The target is a helix-turn-helix transcriptional regulator from Clostridioides.

Target sequence: MKRGEKMNDIKRHKLYELRHKLGITQKNVAENAKISRSSYSLIESGRRNPSVTVAINISKALNVSLEDAFPDEIFFGKNVAI

Starting antibody Fv, numbered sequentially along each chain, with H: and L: marking its heavy- and light-chain residues and target residues left unprefixed: VH: QVQLQQSGADLVRPGASVKLSCTASGFTSTRPIIHWVKQRPEQGLEWIGRIITRNGETKYAPKFQDKATLTADTSSNTAYLQLSSLTSEDTAVYYCGRGRFFRSWGQGTTLTVSS VL: DIVMTQSQKLMSTSVGDRVSITCKASQIVDIYVAWYQQKPGQSPKPLIYLADLRRTGVPDRFTGSGSGTDFTLTINNVQSDDLADYFCLQFYQFPHTFGAGTKLELK

Predicted structure:
């Protein structure tokens, strides 16, 4: 990512699309994924990268596979090679 | 679905260099990762390195740091593996793989180094 | 380098059997292990990632398990189409390293 790009330039459109296809709110996804709504909002906007566990829970809340919800496979983890 | 098409088989002499290619199609990720892997029957699969094609950032296995050079051309969605100072030990099938978890593999390129 | 050890190099089985292929890491790799299937003359086919998640299109008779250092690929109700080489990969740290493989054949 080039210097000076806005933080939301990497927003997660797939999560937005899946959530709207189900007709549910960010609060609904967050509750089902057992995270706060603000945390989900940051993840969907691309301002926060989820842990693997959180990403799995979001995928389950959206009734899709992890690879469908997170095609870039960008997750936080200690000592994880990129 | 991402598809990876690799360049065709190559026969080269020792001491030469070769540049193998891997072209992605159907790709929508903003930070594609392309890995390269060497396969020989007795040595199995060996990870050579990976390139983040958007910005050219590379990582190499120490064994290949002086043998391999990874580059990419974002305009053509193509990643390259250059192998230098070829010897018979470089005879192998070379695969490219896409994604942090190797979710897609190319068909492989057979390289034969023959004196 | 992290060594991924598949202690069984060859396993003989019958159609309908349950087979377990193991992979041990020389140090902790958490859940960052994937499994691949390879048939002669073909590129590897991804089966499992993150230890236990199935890739889209992989039959549910393939299951992955494990964390830390000990990992297992289990094939239930083996089919003739499952006869292949199977190998694990760690992507926890550089350099990424593969197991040497386990060949599954009909007895």
């Amino acid at each position: 990512m080039k210097r000076g790009e806005k933080m939301n330039d990497i927003k997660r459109h797939k999560l937005y699309e899946l959530r709207h296809k189900l007709g549910i709110t960010q609060k609904n996804v967050a509750e089902n994924a057992k995270i706060s709504r603000s945390s989900y909002s940051l993840i969907e906007s691309g301002r926060r990268n989820p842990s693997v566990t959180v990403a799995i829970n979001i995928s389950k809340a959206l009734n899709v596979s992890l690879e469908d919800a997170f095609p870039d496979e960008i997750f936080f983890g200690k000592n994880v090679a990129i | 679905q991402v598809q990876l098409q690799q360049s065709g088989a190559d026969l080269v002499r020792p001491g030469a260099s070769v540049k193998l290619s891997c072209t992605a199609s159907g790709f929508t990720s903003t930070r594609p990762i392309i890995h390269w892997v060497k396969q020989r029957p007795e040595q199995g699969l060996e990870w050579i390195g990976r390139i983040i094609t958007r910005n050219g950032e590379t990582k190499y296995a120490p064994k290949f740091q002086d043998k391999a050079t990874l580059t990419a051309d974002t305009s053509s969605n193509t990643a390259y593996l250059q192998l230098s100072s070829l010897t018979s030990e470089d005879t192998a099938v070379y695969y490219c793989g896409r994604g942090r978890f190797f979710r897609s593999w190319g068909q492989g390129t057979t390289l034969t180094v023959s004196s | 380098d992290i060594v991924m050890t598949q202690s069984q190099k060859l396993m003989s089985t019958s159609v309908g059997d349950r087979v377990s292929i193991t992979c041990k890491a020389s140090q902790i790799v958490d859940i960052y292990v994937a499994w691949y299937q390879q048939k002669p003359g073909q590129s590897p086919k991804p089966l499992i990632y993150l230890a236990d998640l199935r890739r889209t299109g992989v039959p549910d008779r393939f299951t992955g398990s494990g964390s830390g250092t000990d990992f297992t690929l289990t094939i239930n109700n083996v089919q003739s189409d499952d006869l292949a080489d199977y190998f694990c990969l760690q992507f926890y740290q550089f350099p990424h390293t593969f197991g040497a493989g386990t060949k599954l054949e009909l007895k």

All structures here, and all verdicts on whether a swap strengthens, weakens or maintains binding, are computed rather than measured.

## Step 1: L:Phe94Tyr

The swap L:Phe94Tyr leaves predicted affinity essentially unchanged. In CDR-L3, the phenylalanine rests against Ala81 and Ile82, at the end of the target chain. Tyrosine adds a hydroxyl and keeps no lasting contact, while H:Arg103 gains a salt bridge to Asp68. The loss and gain may offset each other. The starting design remains the running best.

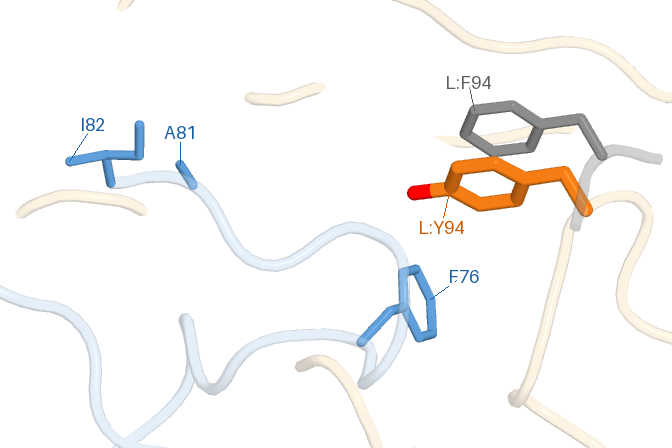
L:Phe94Tyr beside target Phe76, Ala81 and Ile82, with the old side chain in gray, the new one in orange and the target's residues in blue. In every panel, a dashed line is a polar contact in that particular model; the text goes by what most predictions agree on, which may be fewer bonds.

## Step 2: H:Thr30Phe/H:Ile33Trp/L:Phe94Tyr

Together, H:Thr30Phe/H:Ile33Trp/L:Phe94Tyr are predicted to diminish binding. In CDR-H1, H:Thr30 only grazes Ile10 and Asp72, and H:Ile33 grazes Ile82. The variant cannot be placed reliably on the target. Since L:Phe94Tyr is neutral alone, suspicion falls on the bulky new CDR-H1 rings, though neither can be singled out.

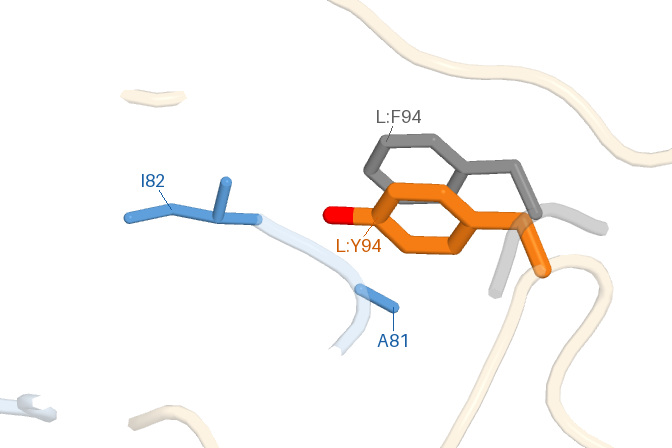
L:Phe94Tyr with target Ala81 and Ile82.

## Step 3: H:Ile52Phe/H:Arg100Tyr/H:Phe101Trp

With H:Ile52Phe/H:Arg100Tyr/H:Phe101Trp, the modelled interaction holds level. In CDR-H2, H:Phe52 packs against Ile82, which the isoleucine only brushed. In CDR-H3, H:Tyr100 keeps the arginine's contact with Ile82 and adds Glu73 and Ile74. H:Trp101, however, gives up the phenylalanine's packing on Glu73 and Phe75 and merely skims Glu67. Better packing in one place plausibly cancels poorer packing in another, and the swaps are not kept.

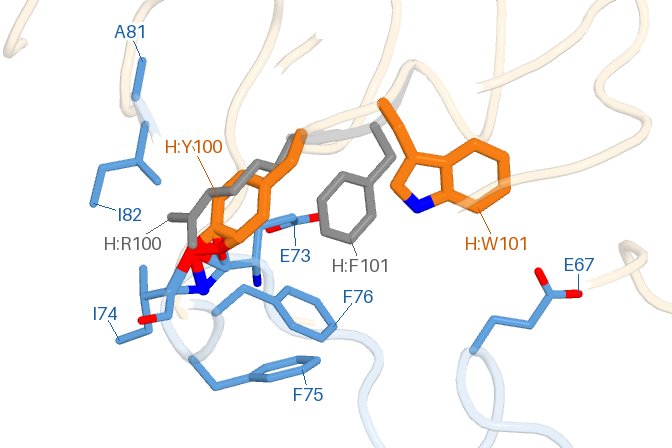
H:Arg100Tyr and H:Phe101Trp among target Glu67, Glu73, Ile74, Phe75 and Ile82.

## Step 4: H:Arg50Tyr/L:Tyr32Arg/L:Tyr92Leu

Predicted affinity falls sharply with H:Arg50Tyr/L:Tyr32Arg/L:Tyr92Leu. All the original residues engage the target's tail. H:Arg50 in CDR-H2 hydrogen-bonds to the Ile82 backbone, and L:Tyr32 in CDR-L1 lies against Val80 as well as Val52. L:Tyr92 in CDR-L3 covers Asn79 and Val80 and forms a backbone-to-backbone hydrogen bond with Ala81. No trustworthy pose emerges for the variant. Disturbing the tail's partners all at once is a likely cause, but the blame cannot be divided.

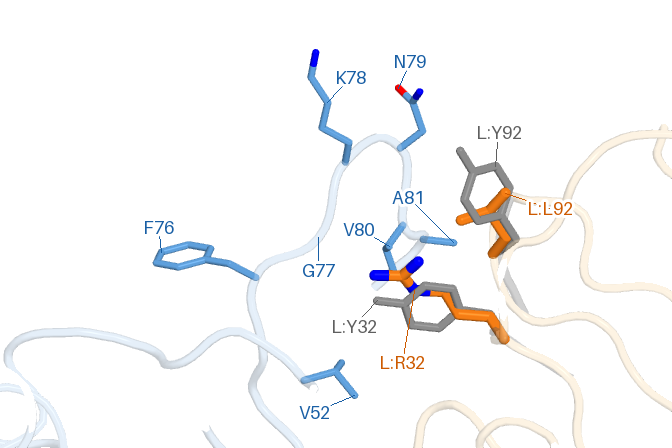
L:Tyr32Arg and L:Tyr92Leu, with the variant laid onto the earlier design's pose, near target Val52, Asn79, Val80 and Ala81.

## Step 5: L:Tyr32Ile

L:Tyr32Ile makes no appreciable difference to predicted binding. The shorter, branched side chain loses the ring's contacts with Val52 and Val80. Meanwhile H:Arg54 packs against Asp9 and hydrogen-bonds to its backbone, and H:Arg100 reaches Glu73. The ring thus seems dispensable, perhaps because contacts elsewhere compensate. The running best stays as it is.

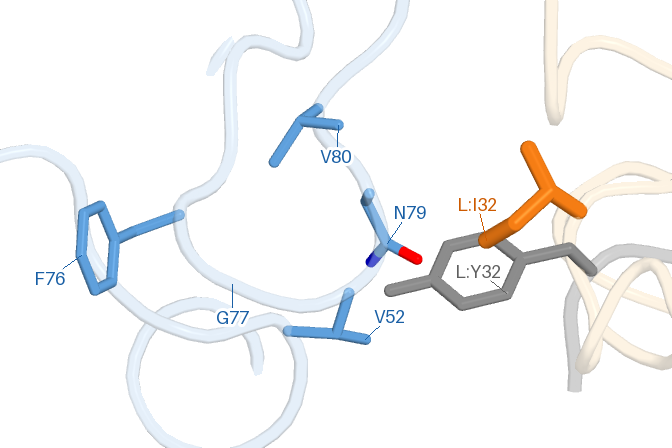
L:Tyr32Ile near target Val52, Phe76, Asn79 and Val80.

## Step 6: L:Tyr32Asn/L:Tyr49Ser/L:Phe91Leu

The variant L:Tyr32Asn/L:Tyr49Ser/L:Phe91Leu is far inferior by the score. L:Tyr49, a framework residue, packs against Leu66 and hydrogen-bonds to the Glu67 backbone, while L:Phe91 in CDR-L3 only lightly meets Val80 and Ala81. The variant's placement is too uncertain to read contacts from. Small polar residues at L:32 and L:49 would offer little cover to the target's valines and leucine, although no swap is isolated here.

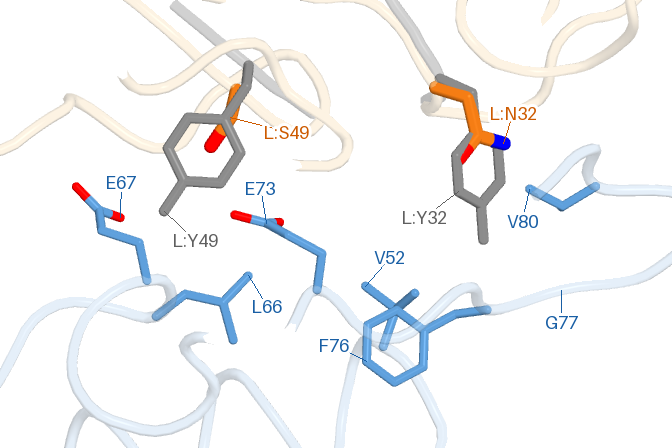
L:Tyr32Asn and L:Tyr49Ser with target Val52, Leu66, Glu67 and Val80.

## Step 7: H:Arg103Glu

The modelled interaction gets weaker with H:Arg103Glu. This CDR-H3 arginine lies against Glu67 and Glu73, forms salt bridges with both and hydrogen-bonds to the Pro71 backbone. With glutamate, the model finds no dependable binding arrangement. The reversal probably replaces attraction to this acidic patch with repulsion, so the arginine stays.

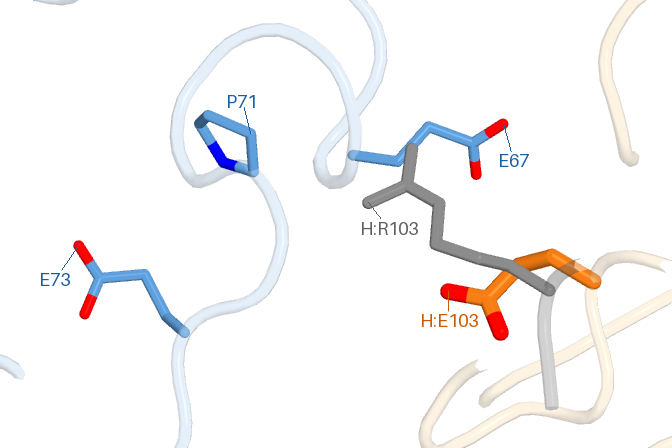
H:Arg103Glu with target Glu67, Pro71 and Glu73.

## Step 8: L:Phe91Leu

On its own, L:Phe91Leu is predicted to boost binding. Leucine touches Val80 and Ala81 as faintly as phenylalanine did, so its own contacts do not explain the result. The gains appear in the heavy chain: H:Ile33 packs against Ile74, H:Arg100 against Glu73, and the H:Phe101 backbone hydrogen-bonds to Glu73. A smaller side chain may let the neighbouring loops settle closer to the target. The swap is carried forward, and it is unlikely to have driven the loss in step 6.

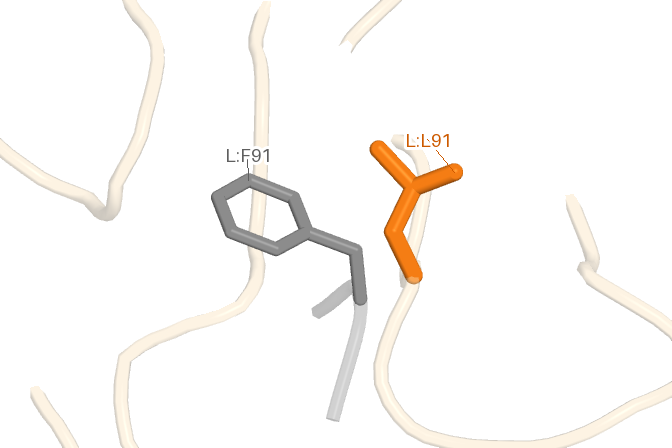
L:Phe91Leu, with no target residue close enough to be drawn.

## Step 9: L:Tyr32Phe

After L:Tyr32Phe, the design is predicted to bind more weakly than the new running best. Removing the hydroxyl leaves the ring on Val80. Elsewhere, L:Tyr92 gains packing on Asn79, and H:Arg100 loses its contact with Ile82. These shifts give no clear explanation, particularly as isoleucine, also lacking a hydroxyl, was tolerated earlier. The tyrosine stays.

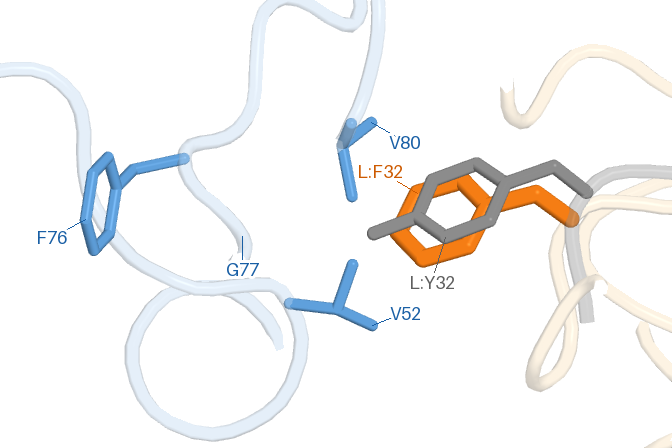
L:Tyr32Phe near target Val52, Phe76, Gly77 and Val80.

## Step 10: L:Tyr32Phe/L:Asp52Ala/L:Gln93Ser

The combination L:Tyr32Phe/L:Asp52Ala/L:Gln93Ser roughly ties with the running best. L:Phe32 again sits on Val80. Position L:52 in CDR-L2 has no persistent target contact with either residue, and L:93 in CDR-L3 only brushes Ala81 before and after. The added swaps appear to offset the cost seen in step 9, though the contacts do not show how. None is adopted.

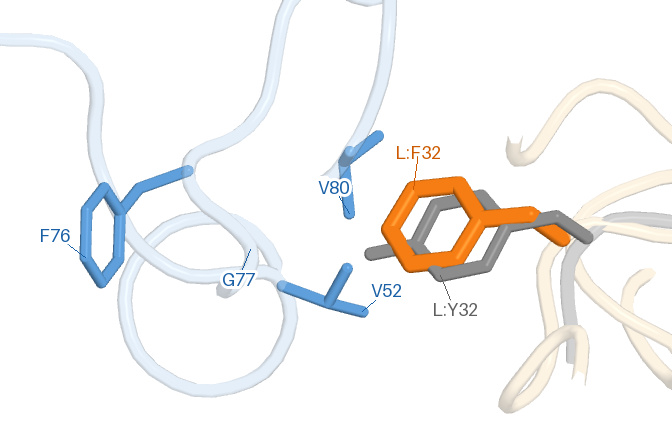
L:Tyr32Phe with target Val52, Phe76, Gly77 and Val80.

## Step 11: L:Tyr49Trp

Predicted affinity rises with L:Tyr49Trp. Tryptophan gives up the tyrosine's hydrogen bond to the Glu67 backbone, but keeps Leu66 and spreads onto Glu67, Glu73 and Phe75. H:Ser29 also gains contact with Pro71. The broad indole ring seems to suit a surface made of leucine, phenylalanine and the carbon stems of glutamates, with the added packing outweighing the lost bond. This variant becomes the running best.

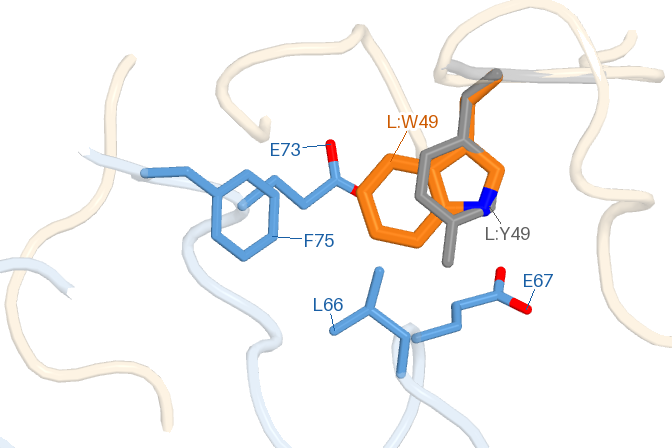
L:Tyr49Trp against target Leu66, Glu67, Glu73 and Phe75.

## Step 12: H:Arg50Asp

H:Arg50Asp is predicted to diminish binding severely. The arginine hydrogen-bonds to the backbone of Ile82, whereas aspartate makes no stable contact. The loss spreads: hydrogen bonds from H:Asn55 to Glu5 and from H:Arg100 to the Ala81 backbone disappear, as does L:Tyr92's packing on Val80. New contacts, of H:Arg100 with Val80 and the Phe75 backbone and of L:Tyr32 with Val52, do not make up for it. A long, positive hydrogen-bond donor probably anchors the chain end in a way a short acid cannot, which also fits step 4. The arginine is retained.

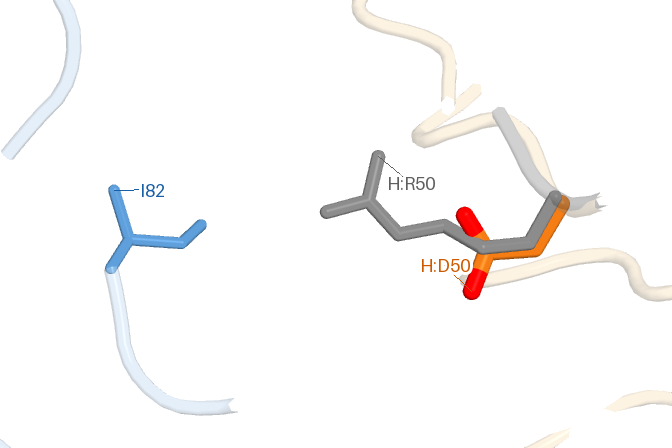
H:Arg50Asp beside target Ile82.

## Step 13: H:Thr30Ser

By the score, H:Thr30Ser is on a par with the running best. The threonine by now packs against Ile10, Lys11 and His13 and hydrogen-bonds to the Lys11 backbone. Serine, a methyl group smaller, holds none of these steadily, and the H:Asn55 bond to Glu5 also goes. These contacts apparently contribute little. The swap is not taken up.

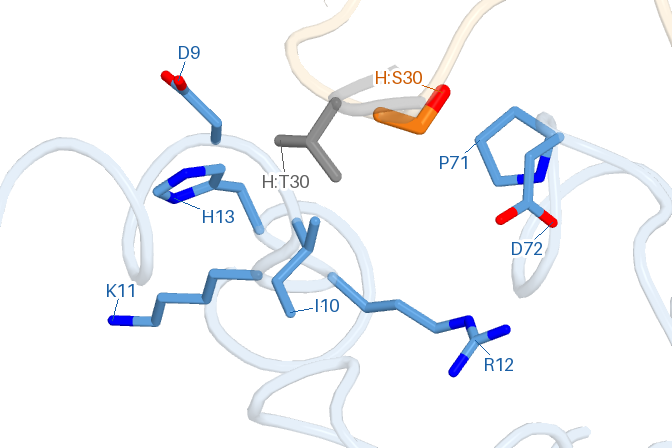
H:Thr30Ser near target Ile10, Lys11, His13 and Asp72.

## Step 14: L:Tyr92Gly

L:Tyr92Gly weakens the modelled interaction. The backbone hydrogen bond with Ala81 survives, as it needs no side chain, but the packing on Val80 is lost. The ring therefore seems to add something of its own, and glycine may also loosen the loop. The tyrosine is kept.

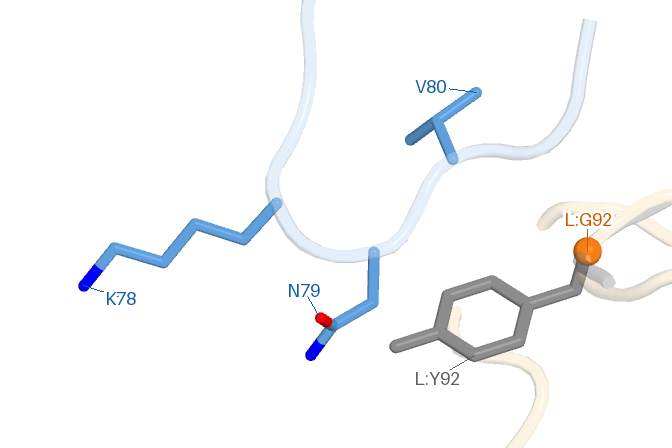
L:Tyr92Gly with target Lys78, Asn79 and Val80.

## Step 15: H:Thr30Ser/H:Ile52Tyr/L:Tyr32Phe

The variant H:Thr30Ser/H:Ile52Tyr/L:Tyr32Phe is predicted to bind more tightly. Where H:Ile52 had no regular partner, tyrosine packs against Met7, Ile74 and Ile82 and hydrogen-bonds to the Ile82 backbone. H:Ser30 keeps only the bond to the Lys11 backbone, L:Phe32 stays on Val80, and L:Tyr92 gains a bond to the Lys78 backbone. Lost are H:Ile33's packing on Ile74, the H:Asn55 bond to Glu5 and a salt bridge from H:Glu57 to Lys2.

H:Tyr52 is a plausible source of the gain, since it fills a hydrophobic site and neither companion swap helped alone. It is never tested alone, however, so the credit belongs to the set, and all of it is carried forward.

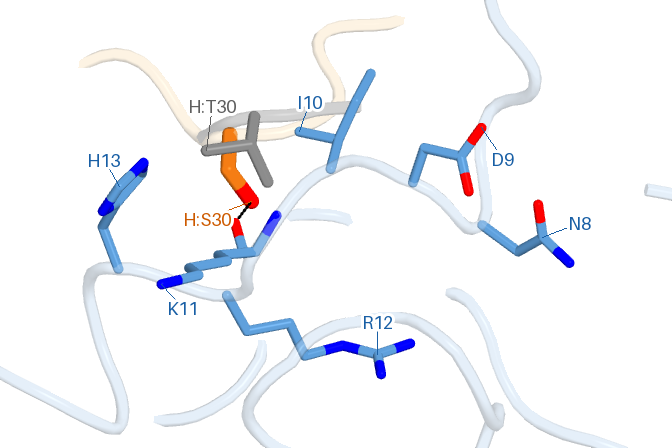
H:Thr30Ser beside target Asp9, Ile10, Lys11, Arg12 and His13.

## The resulting design

The best design overall carries H:Thr30Ser/H:Ile52Tyr/L:Tyr32Phe/L:Tyr49Trp/L:Phe91Leu. It is far superior to the start by the score, and its interface is predicted with confidence.

Final sequence: VH: QVQLQQSGADLVRPGASVKLSCTASGFTSSRPIIHWVKQRPEQGLEWIGRIYTRNGETKYAPKFQDKATLTADTSSNTAYLQLSSLTSEDTAVYYCGRGRFFRSWGQGTTLTVSS VL: DIVMTQSQKLMSTSVGDRVSITCKASQIVDIFVAWYQQKPGQSPKPLIWLADLRRTGVPDRFTGSGSGTDFTLTINNVQSDDLADYFCLQLYQFPHTFGAGTKLELK

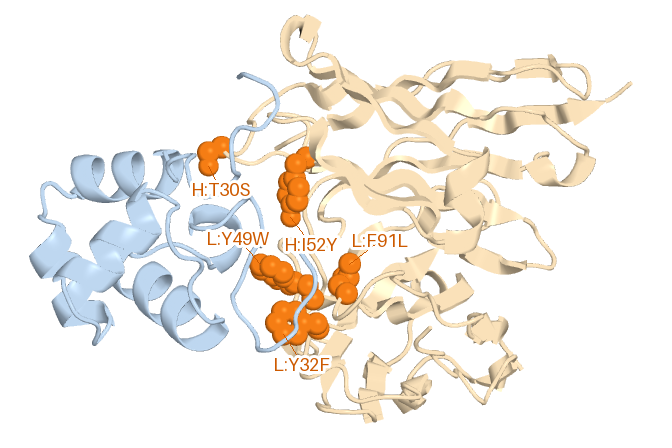
The whole final complex, with the target in pale blue, the binder in pale orange and the side chains that differ from the start as orange spheres.

## What the target wants

At the target's tail, from Lys78 to Ile82, the predictions favor backbone hydrogen bonds combined with aromatic packing. H:Arg50 supplies a long, positive donor to the Ile82 backbone, and L:Tyr92 pairs with Ala81 while covering Val80. H:Tyr52, as part of the last set of swaps, adds a ring between Met7, Ile74 and Ile82.

At the acidic patch of Glu67, Asp68 and Glu73, they favor positive charge from H:Arg103, with L:Arg55 forming further modelled salt bridges. Next to it, Leu66 and Phe75 suit a large aromatic at L:49, and leucine is preferred to phenylalanine at L:91. Position H:30 accepts serine or threonine, while the effect of L:32 depends on the other swaps present.

The predictions argue against acids at H:50 or H:103 and against removing the L:92 side chain. With less certainty, because these were tried only in combination, they also disfavor bulky rings at H:30 and H:33 and small polar residues at L:32 and L:49.